The chemical problem at this site on 6-carboxy-5,6,7,8-tetrahydropterin synthase was how to lay a helical binder against a largely polar surface. Strand edges and loops presented serines, histidines, an asparagine and charges of both signs, with a few hydrophobic side chains among them. Covering such groups costs them their water, and a binder has to repay that with close packing or well-placed hydrogen bonds. All the structures and binding effects described here were computed, and none was measured.

The target sequence: MFRVTVTKSFSAAHALKIGGKCEDLHGHNFKVDVTVEGRKLSPEGLLIDFRDLKKWTVEVLDELDHKYLNELAPFSGDCATSERVARFIFESLAARMKGHAARIAEVTVWESDNARVSYTGETR

The starting 66-residue minibinder: GDYEFIDRFAKERMKKYGFDKKDPKDVAGVFGIVKDAYEEYLENGDEEKFKKDADRALREFKRKRR

The predicted pose of the binder on its target:
């Protein structure tokens, strides 16, 4: 099984729960690791073209970048936690990769140098 | 790290230019602008260009936030 990872970032505002309410507004730079996996290589020996994976990742992150996450449709009615952000990115990339031999294996969202959340999908 | 630098720089510039830390649009815009300039800095290593570009974009953003 081969795994390929790209790293990109975006910055956004979000509010997290304090005492059960979404009220602690702050800005964050989110570092995002996107990992795809698969067993088959192209005739050129590639699991996936890094340029394609980077492009799709940037396209998904552009939906979040410079935004207030809590007001965006995927998060409306809920606090935009790093868990929900990771799941949104995973699902968005999975949809873009339908029909590709490789698949999204994991999305990791870093809240800081020392804290990260990873999502690997519902079923592997 | 990069997280700490962007956070500190953005918060300081929010105060300097009078952005409202309780306004989600101000917060998102400032952090986005600083991150964009920082990514160019990582490629070229020019700290003075980073500060100049970030501050120019922040002043422009502030002007549009009526």
């Amino acid at each position: 099984m081969f795994r390929v990872t790209v790293t990109k970032s975006f910055s956004a505002a979000h509010a997290l729960k304090i005492g059960g309410k979404c009220e602690d507004l702050h800005g964050h730079n989110f570092k995002v690791d996107v990992t795809v996996e698969g067993r088959k290589l192209s005739p050129e020996g590639l699991l996936i073209d890094f340029r394609d994976l980077k492009k799709w990742t940037v396209e998904v992150l552009d939906e979040l970048d410079h935004k207030y996450l809590n007001e965006l449709a995927p998060f409306s009615g809920d606090c935009a936690t790093s868990e929900r952000v990771a799941r949104f990115i995973f699902e968005s990339l999975a949809a873009r990769m339908k029909g590709h031999a490789a698949r999204i294996a994991e999305v990791t969202v870093w809240e800081s140098d020392n804290a990260r959340v990873s999502y690997t999908g519902e079923t592997r | 790290g990069d997280y700490e630098f962007i956070d500190r720089f953005a918060k300081e510039r929010m105060k300097k230019y009078g952005f409202d830390k309780k306004d989600p649009k101000d917060v998102a815009g400032v952090f986005g602008i600083v991150k964009d300039a920082y990514e160019e800095y990582l490629e070229n290593g020019d700290e003075e260009k980073f500060k100049k570009d970030a501050d120019r974009a922040l002043r422009e953003f502030k002007r549009k936030r009526r």

In the starting model, the binder's first helix lay against target N29, E111 and S112. Its second helix ran from target L25 and Y68, across G27 and H28, to D65, H66 and the strand around S11. Each candidate was built on the best design so far, the baseline, and compared with it.

The first candidate carried D23->N, in a binder loop where the aspartate only grazed target L25. Under this swap, the predicted interface became neither stronger nor weaker, and the baseline stayed. The asparagine grazed L25 in the same way. An amide keeps the size of the carboxylate while dropping its charge, and a nearby leucine probably had little reason to prefer either.

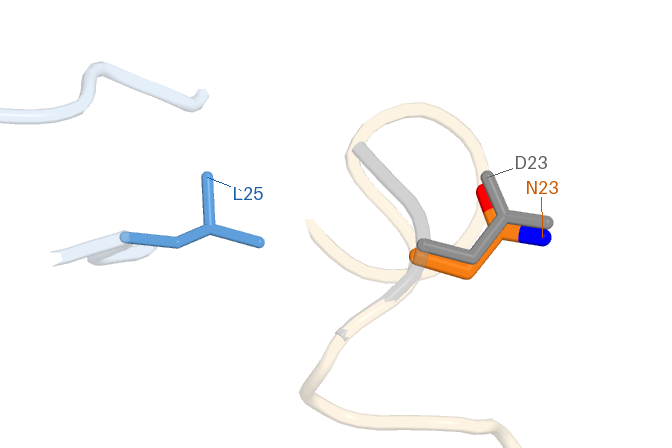
Binder D23->N beside target L25, with the old side chain in gray, the new one in orange and the target's residues in blue. Dashes in these pictures mark polar contacts in a single prediction; the discussion ignores those that don't recur across predictions.

Next came F31->T, in the binder's second helix, where the phenylalanine rested on target G27 and H28. It hurt predicted binding and was dropped. The threonine variant could not be placed on the target with confidence, so there were no new contacts to read. A glycine leaves the target's backbone exposed for a flat ring to lie on, and a short, branched threonine presumably could not cover that patch.

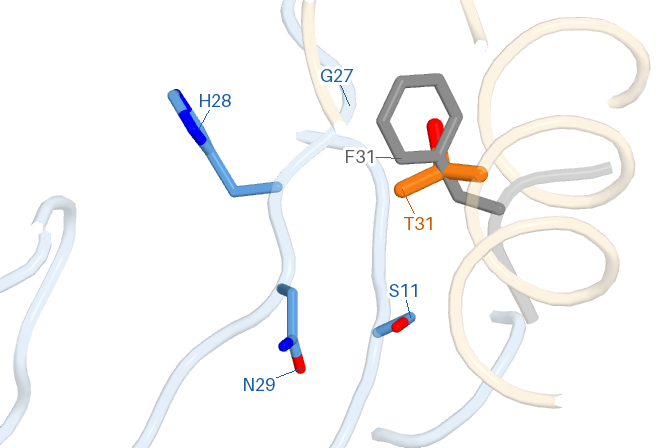
Binder F31->T with target S11, G27, H28 and N29.

I6->V shortened a side chain in the first helix that leaned on target N29. As far as modelled binding went, the swap was neutral, and the isoleucine stayed. Valine still packed on N29, while binder D7 picked up contact with target H28 and hydrogen bonds to H28 and the N29 backbone. The extra carbon of isoleucine seemed dispensable, and the added polar contacts brought no net gain.

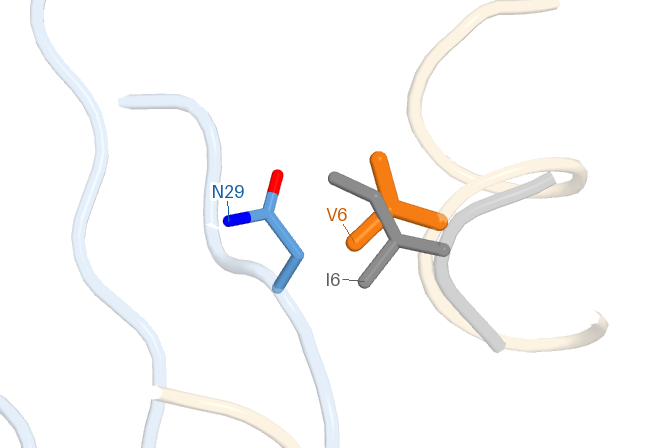
Binder I6->V beside target N29.

Y3->F removed the hydroxyl from a binder tyrosine that lay on target N29, E111 and S112. On this prediction, the swap made binding stronger, and the candidate became the baseline. The phenylalanine kept those neighbors and also reached target K31, W110 and D113, although binder E39 lost its hydrogen bond to target S9. The tyrosine had shown no hydrogen bond to the target, so its hydroxyl may have been a burden. Without it, the ring could apparently settle against the tryptophan and the aliphatic part of the lysine.

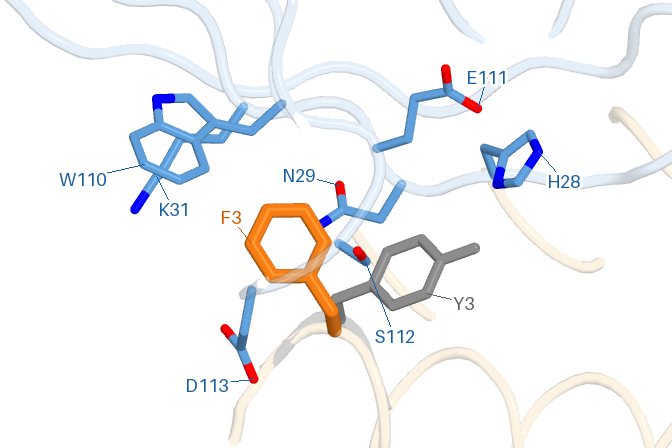
Binder Y3->F among target H28, N29, K31, W110, E111, S112 and D113.

The binder was then changed by F31->Y, at the ring that covered target G27 and H28 and whose backbone, in this baseline, hydrogen-bonded to target S11. What followed for predicted binding was no net effect, so phenylalanine remained. Tyrosine preserved the packing on G27 and H28, though the backbone bond was no longer seen. Set beside the threonine result, this suggested that the ring mattered and that a hydroxyl at its tip was tolerated.

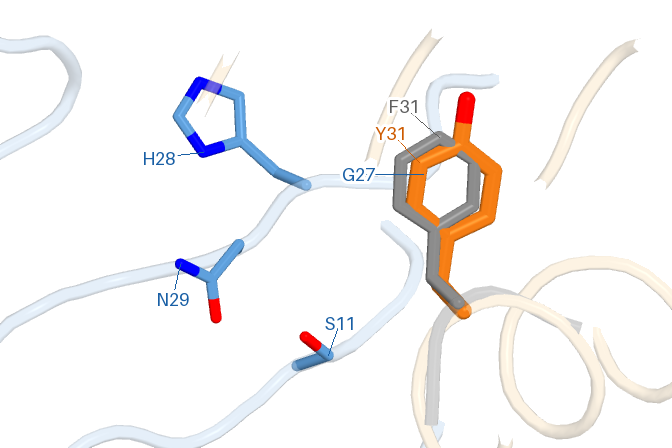
Binder F31->Y with target S11, G27, H28 and N29.

F3->M replaced the binder ring lying on target N29, K31 and the stretch from W110 to D113. The modelled complex bound about as tightly as the baseline, which was retained. Methionine covered much the same surface, trading N29 for target F30. Hydrogen bonds also appeared from the binder's G1 backbone to target D113, from binder D7 to the target's N29 backbone, and from binder E39 to target S9. The position evidently did not require an aromatic ring, since a long, flexible hydrophobe served about as well.

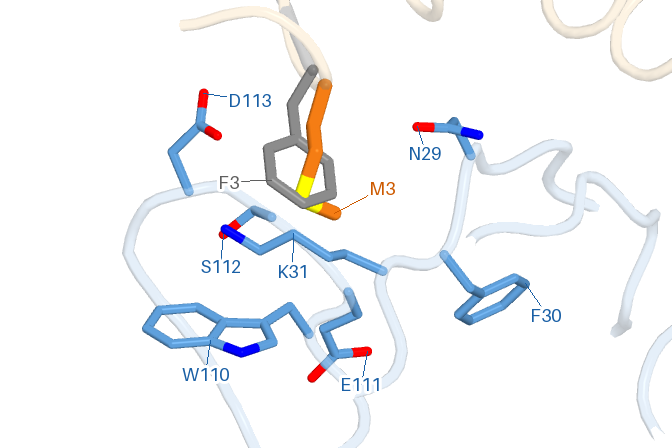
Binder F3->M among target N29, F30, K31, W110, E111, S112 and D113.

N44->D altered a residue in the binder's second helix that had no persistent contact with the target. With this swap, the computed interface was essentially as strong as before, and the asparagine was kept. The aspartate found no partner either, and its charge was probably too remote to matter.

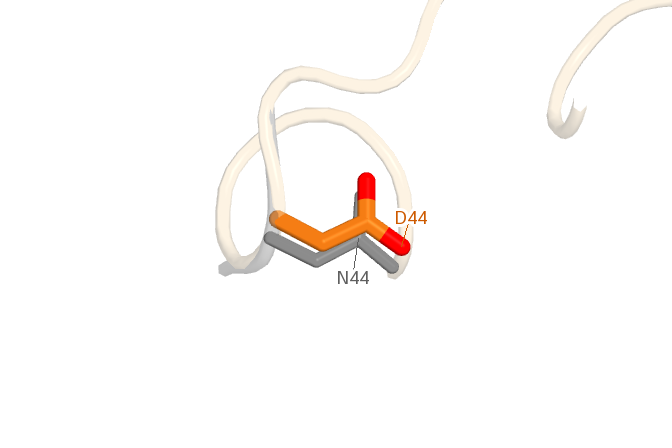
Binder N44->D, with no target residue near enough to be drawn.

Then there was G1->S, at the binder's amino terminus, where glycine only brushed target D113. It helped predicted binding and was carried forward alongside F3. The serine formed a hydrogen bond with D113. A small donor suits an exposed carboxylate, and this one may have tethered the end of the first helix beside the patch that F3 occupied.

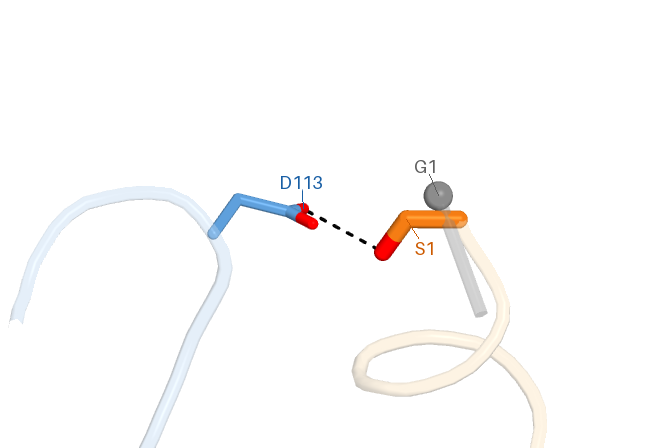
Binder G1->S beside target D113.

G32->Q put a side chain where the binder's second helix had none, at a glycine whose backbone hydrogen-bonded to target H66. For computed binding, the swap was severely detrimental, and it was discarded. The glutamine both packed on H66 and hydrogen-bonded to it, and binder K35 gained contact with target S9 and N29. However, K35 lost its salt bridge to target D65, binder A28 came off target K67, and binder F3 came off target N29. The likely reading was that glycine let the helix approach closely, while glutamine wedged it out of position despite making attractive contacts of its own.

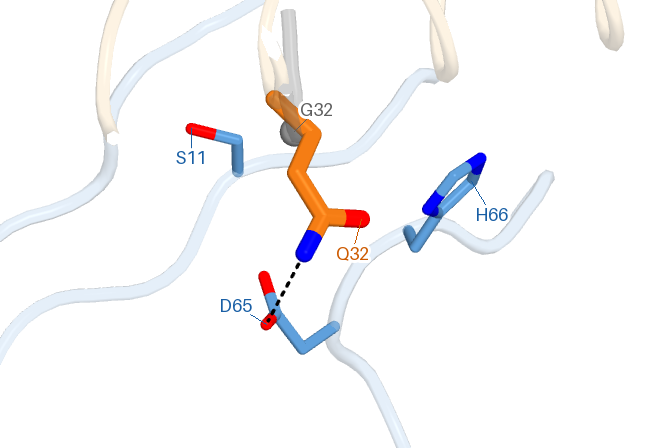
Binder G32->Q with target S11, D65 and H66.

The next candidate combined E4->I and K22->W. Binder E4 sat near the like charge of target D113, and binder K22, in a loop, just skimmed target L25. On this prediction, the pair made binding weaker, and neither swap was kept. The isoleucine and tryptophan made only glancing contact with those same residues. Removing a possible repulsion had not been enough, perhaps because both hydrophobes were left with little to pack against. The loss could not be assigned to either one.

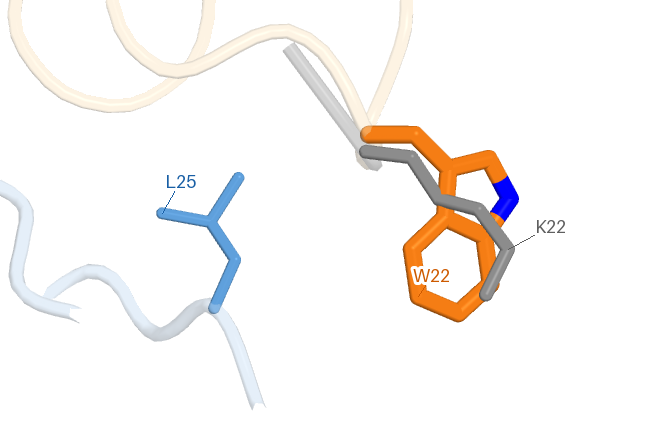
Binder K22->W, one of the candidate's two swaps, beside target L25.

D36->A trimmed a binder aspartate that hydrogen-bonded to target H66 while lying close to the negative charge of target D65. The predicted consequence for binding was impairment, so the aspartate stayed. Alanine had no lasting contact with the target, and binder K35 lost its salt bridge to D65 while gaining contact with target S9. The bond to the histidine was apparently worth more than any relief from separating the carboxylates.

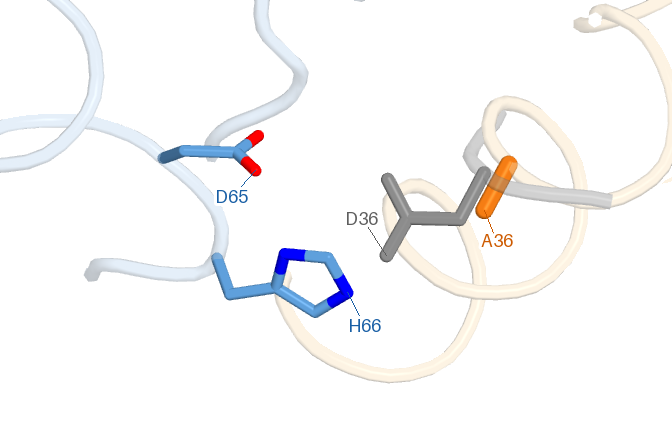
Binder D36->A with target D65 and H66.

K35->G and A57->D came together. Binder K35 packed on target F10 and S11 and formed the salt bridge with D65, whereas A57, in the third helix, made no regular contact with the target. The modelled complex bound more tightly than the baseline, and both swaps were adopted. Glycine only brushed target S11 and N29, and D57 stayed clear of the interface. The backbone of binder F31 regained its hydrogen bond to S11, which came and went between models, while binder F3 lost contact with N29. Removing the lysine may have let the helix sit closer to the strand, but an indirect effect of D57 could not be excluded. Either way, the salt bridge was not essential.

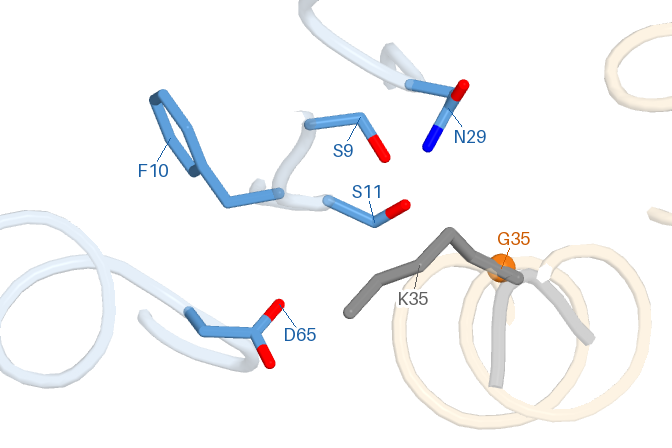
Binder K35->G, one of the candidate's two swaps, with target S9, F10, S11, N29 and D65.

F31->N returned to the binder ring on target G27 and H28, with its backbone bond to S11. Under this swap, the predicted interface became weaker, and the ring was retained. Asparagine held the backbone bond and the contact with G27 but lost H28, and binder F3 regained N29. With threonine and asparagine both falling short where tyrosine had held level, the position appeared to need a broad face spanning the glycine and the histidine.

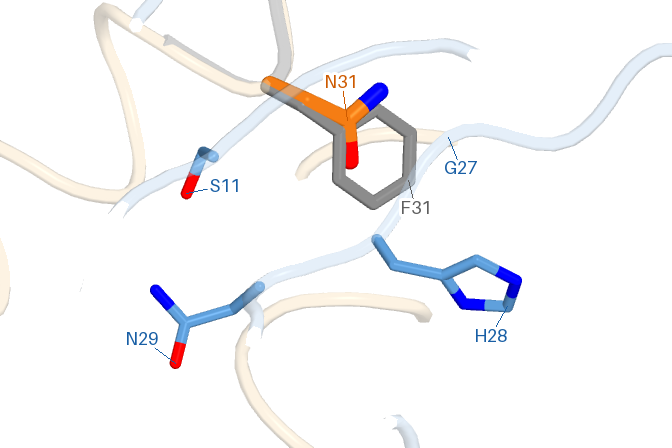
Binder F31->N with target S11, G27, H28 and N29.

Another candidate paired S1->G with P24->L. Binder S1 hydrogen-bonded to target D113, and binder P24, at the start of the second helix, nestled against target L25 and Y68. The combination badly hurt predicted binding and was set aside. No reliable bound arrangement emerged, so contacts could not explain the result. Restoring glycine undid an earlier gain, and leucine may have spoiled the compact fit or the helix start that proline provided, but the leucine was never tested alone.

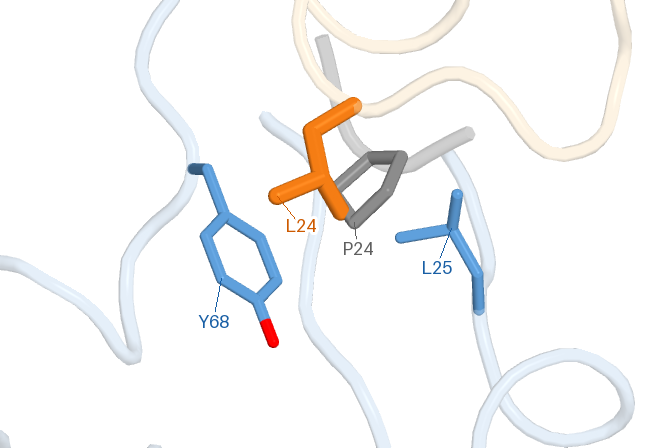
Binder P24->L, one of the candidate's two swaps, with target L25 and Y68.

F3->T and G35->N altered both contacting helices at once. Binder F3 lay across target K31 and W110 through D113, while binder G35 lightly touched target S11 and N29. As far as predicted binding went, the pair was strongly detrimental, and the baseline stood. Threonine gave up that packing for a hydrogen bond to N29. Asparagine packed on S11 and hydrogen-bonded to target S9 and N29. The new polar bonds probably could not replace the lost hydrophobic cover, although crowding at binder position 35 may also have contributed.

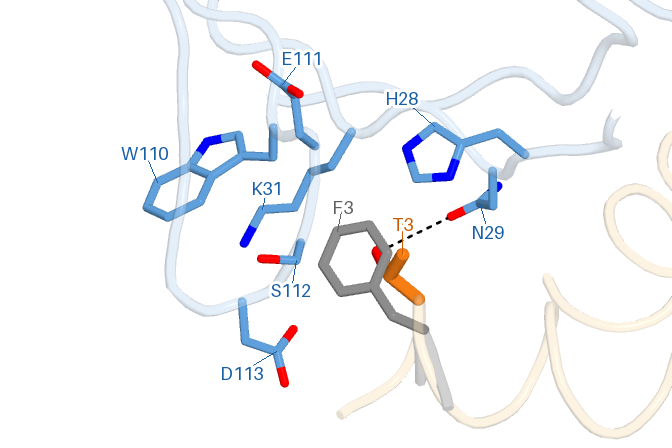
Binder F3->T, one of the candidate's two swaps, with target H28, N29, K31, W110, E111, S112 and D113.

E4->Y and I6->N both fell in the binder's first helix, where E4 sat near target D113 and I6 rested on target N29. On this prediction, they made binding weaker, and neither was adopted. Tyrosine scarcely reached D113. Asparagine packed on N29 and hydrogen-bonded to it, and binder D7 bonded to that residue's backbone. Asparagine is a poor helix former and costly to bury, which might explain the loss. But both candidates that replaced E4 had fared worse, so the glutamate might equally have been useful.

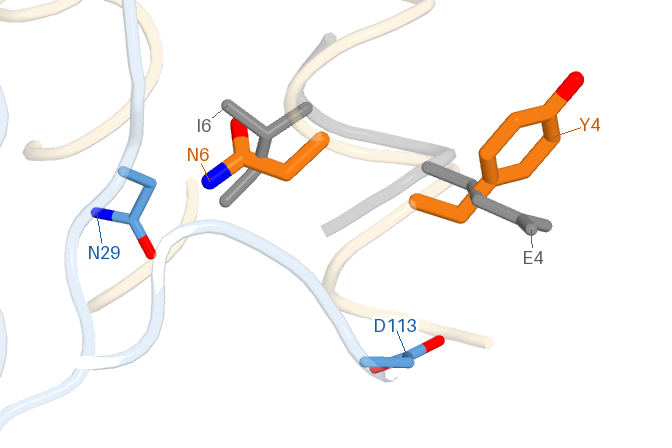
Binder I6->N and E4->Y with target N29 and D113.

The best design overall carried G1->S, Y3->F, K35->G and A57->D. It was predicted to bind far better than the starting design, with a confidently modelled interface.

Its sequence: SDFEFIDRFAKERMKKYGFDKKDPKDVAGVFGIVGDAYEEYLENGDEEKFKKDADRDLREFKRKRR

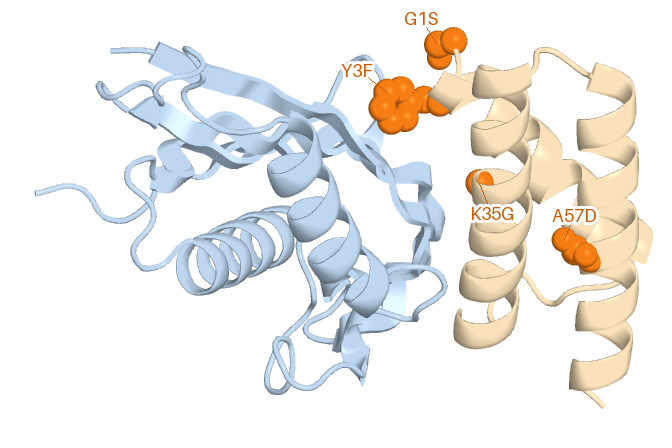
The whole final complex, with the target in pale blue, the binder in pale orange and the side chains that differ from the start as orange spheres.

The predictions favored a binder anchored by two large side chains. Binder position 3 wanted a hydrophobe, phenylalanine or methionine, against target K31 and W110 through D113. Binder position 31 wanted an aromatic ring, phenylalanine or tyrosine, across target G27 and H28. Around these, the models favored serine at binder position 1 to bond with target D113, aspartate at 36 to bond with target H66, and isoleucine or valine at 6 against target N29. Binder P24, V27 and A28 completed the packing on target A13, L25, K67 and Y68, though none was varied alone.

The second helix appeared to need room, with glycine favored at binder position 32 and, less certainly, at 35. The predictions argued against bulk at 32, against small polar residues at the anchors and, more tentatively, against large hydrophobes at the rim that had little to pack on. On this polar surface, added hydrogen bonds did not improve predicted binding when they came at the expense of close packing.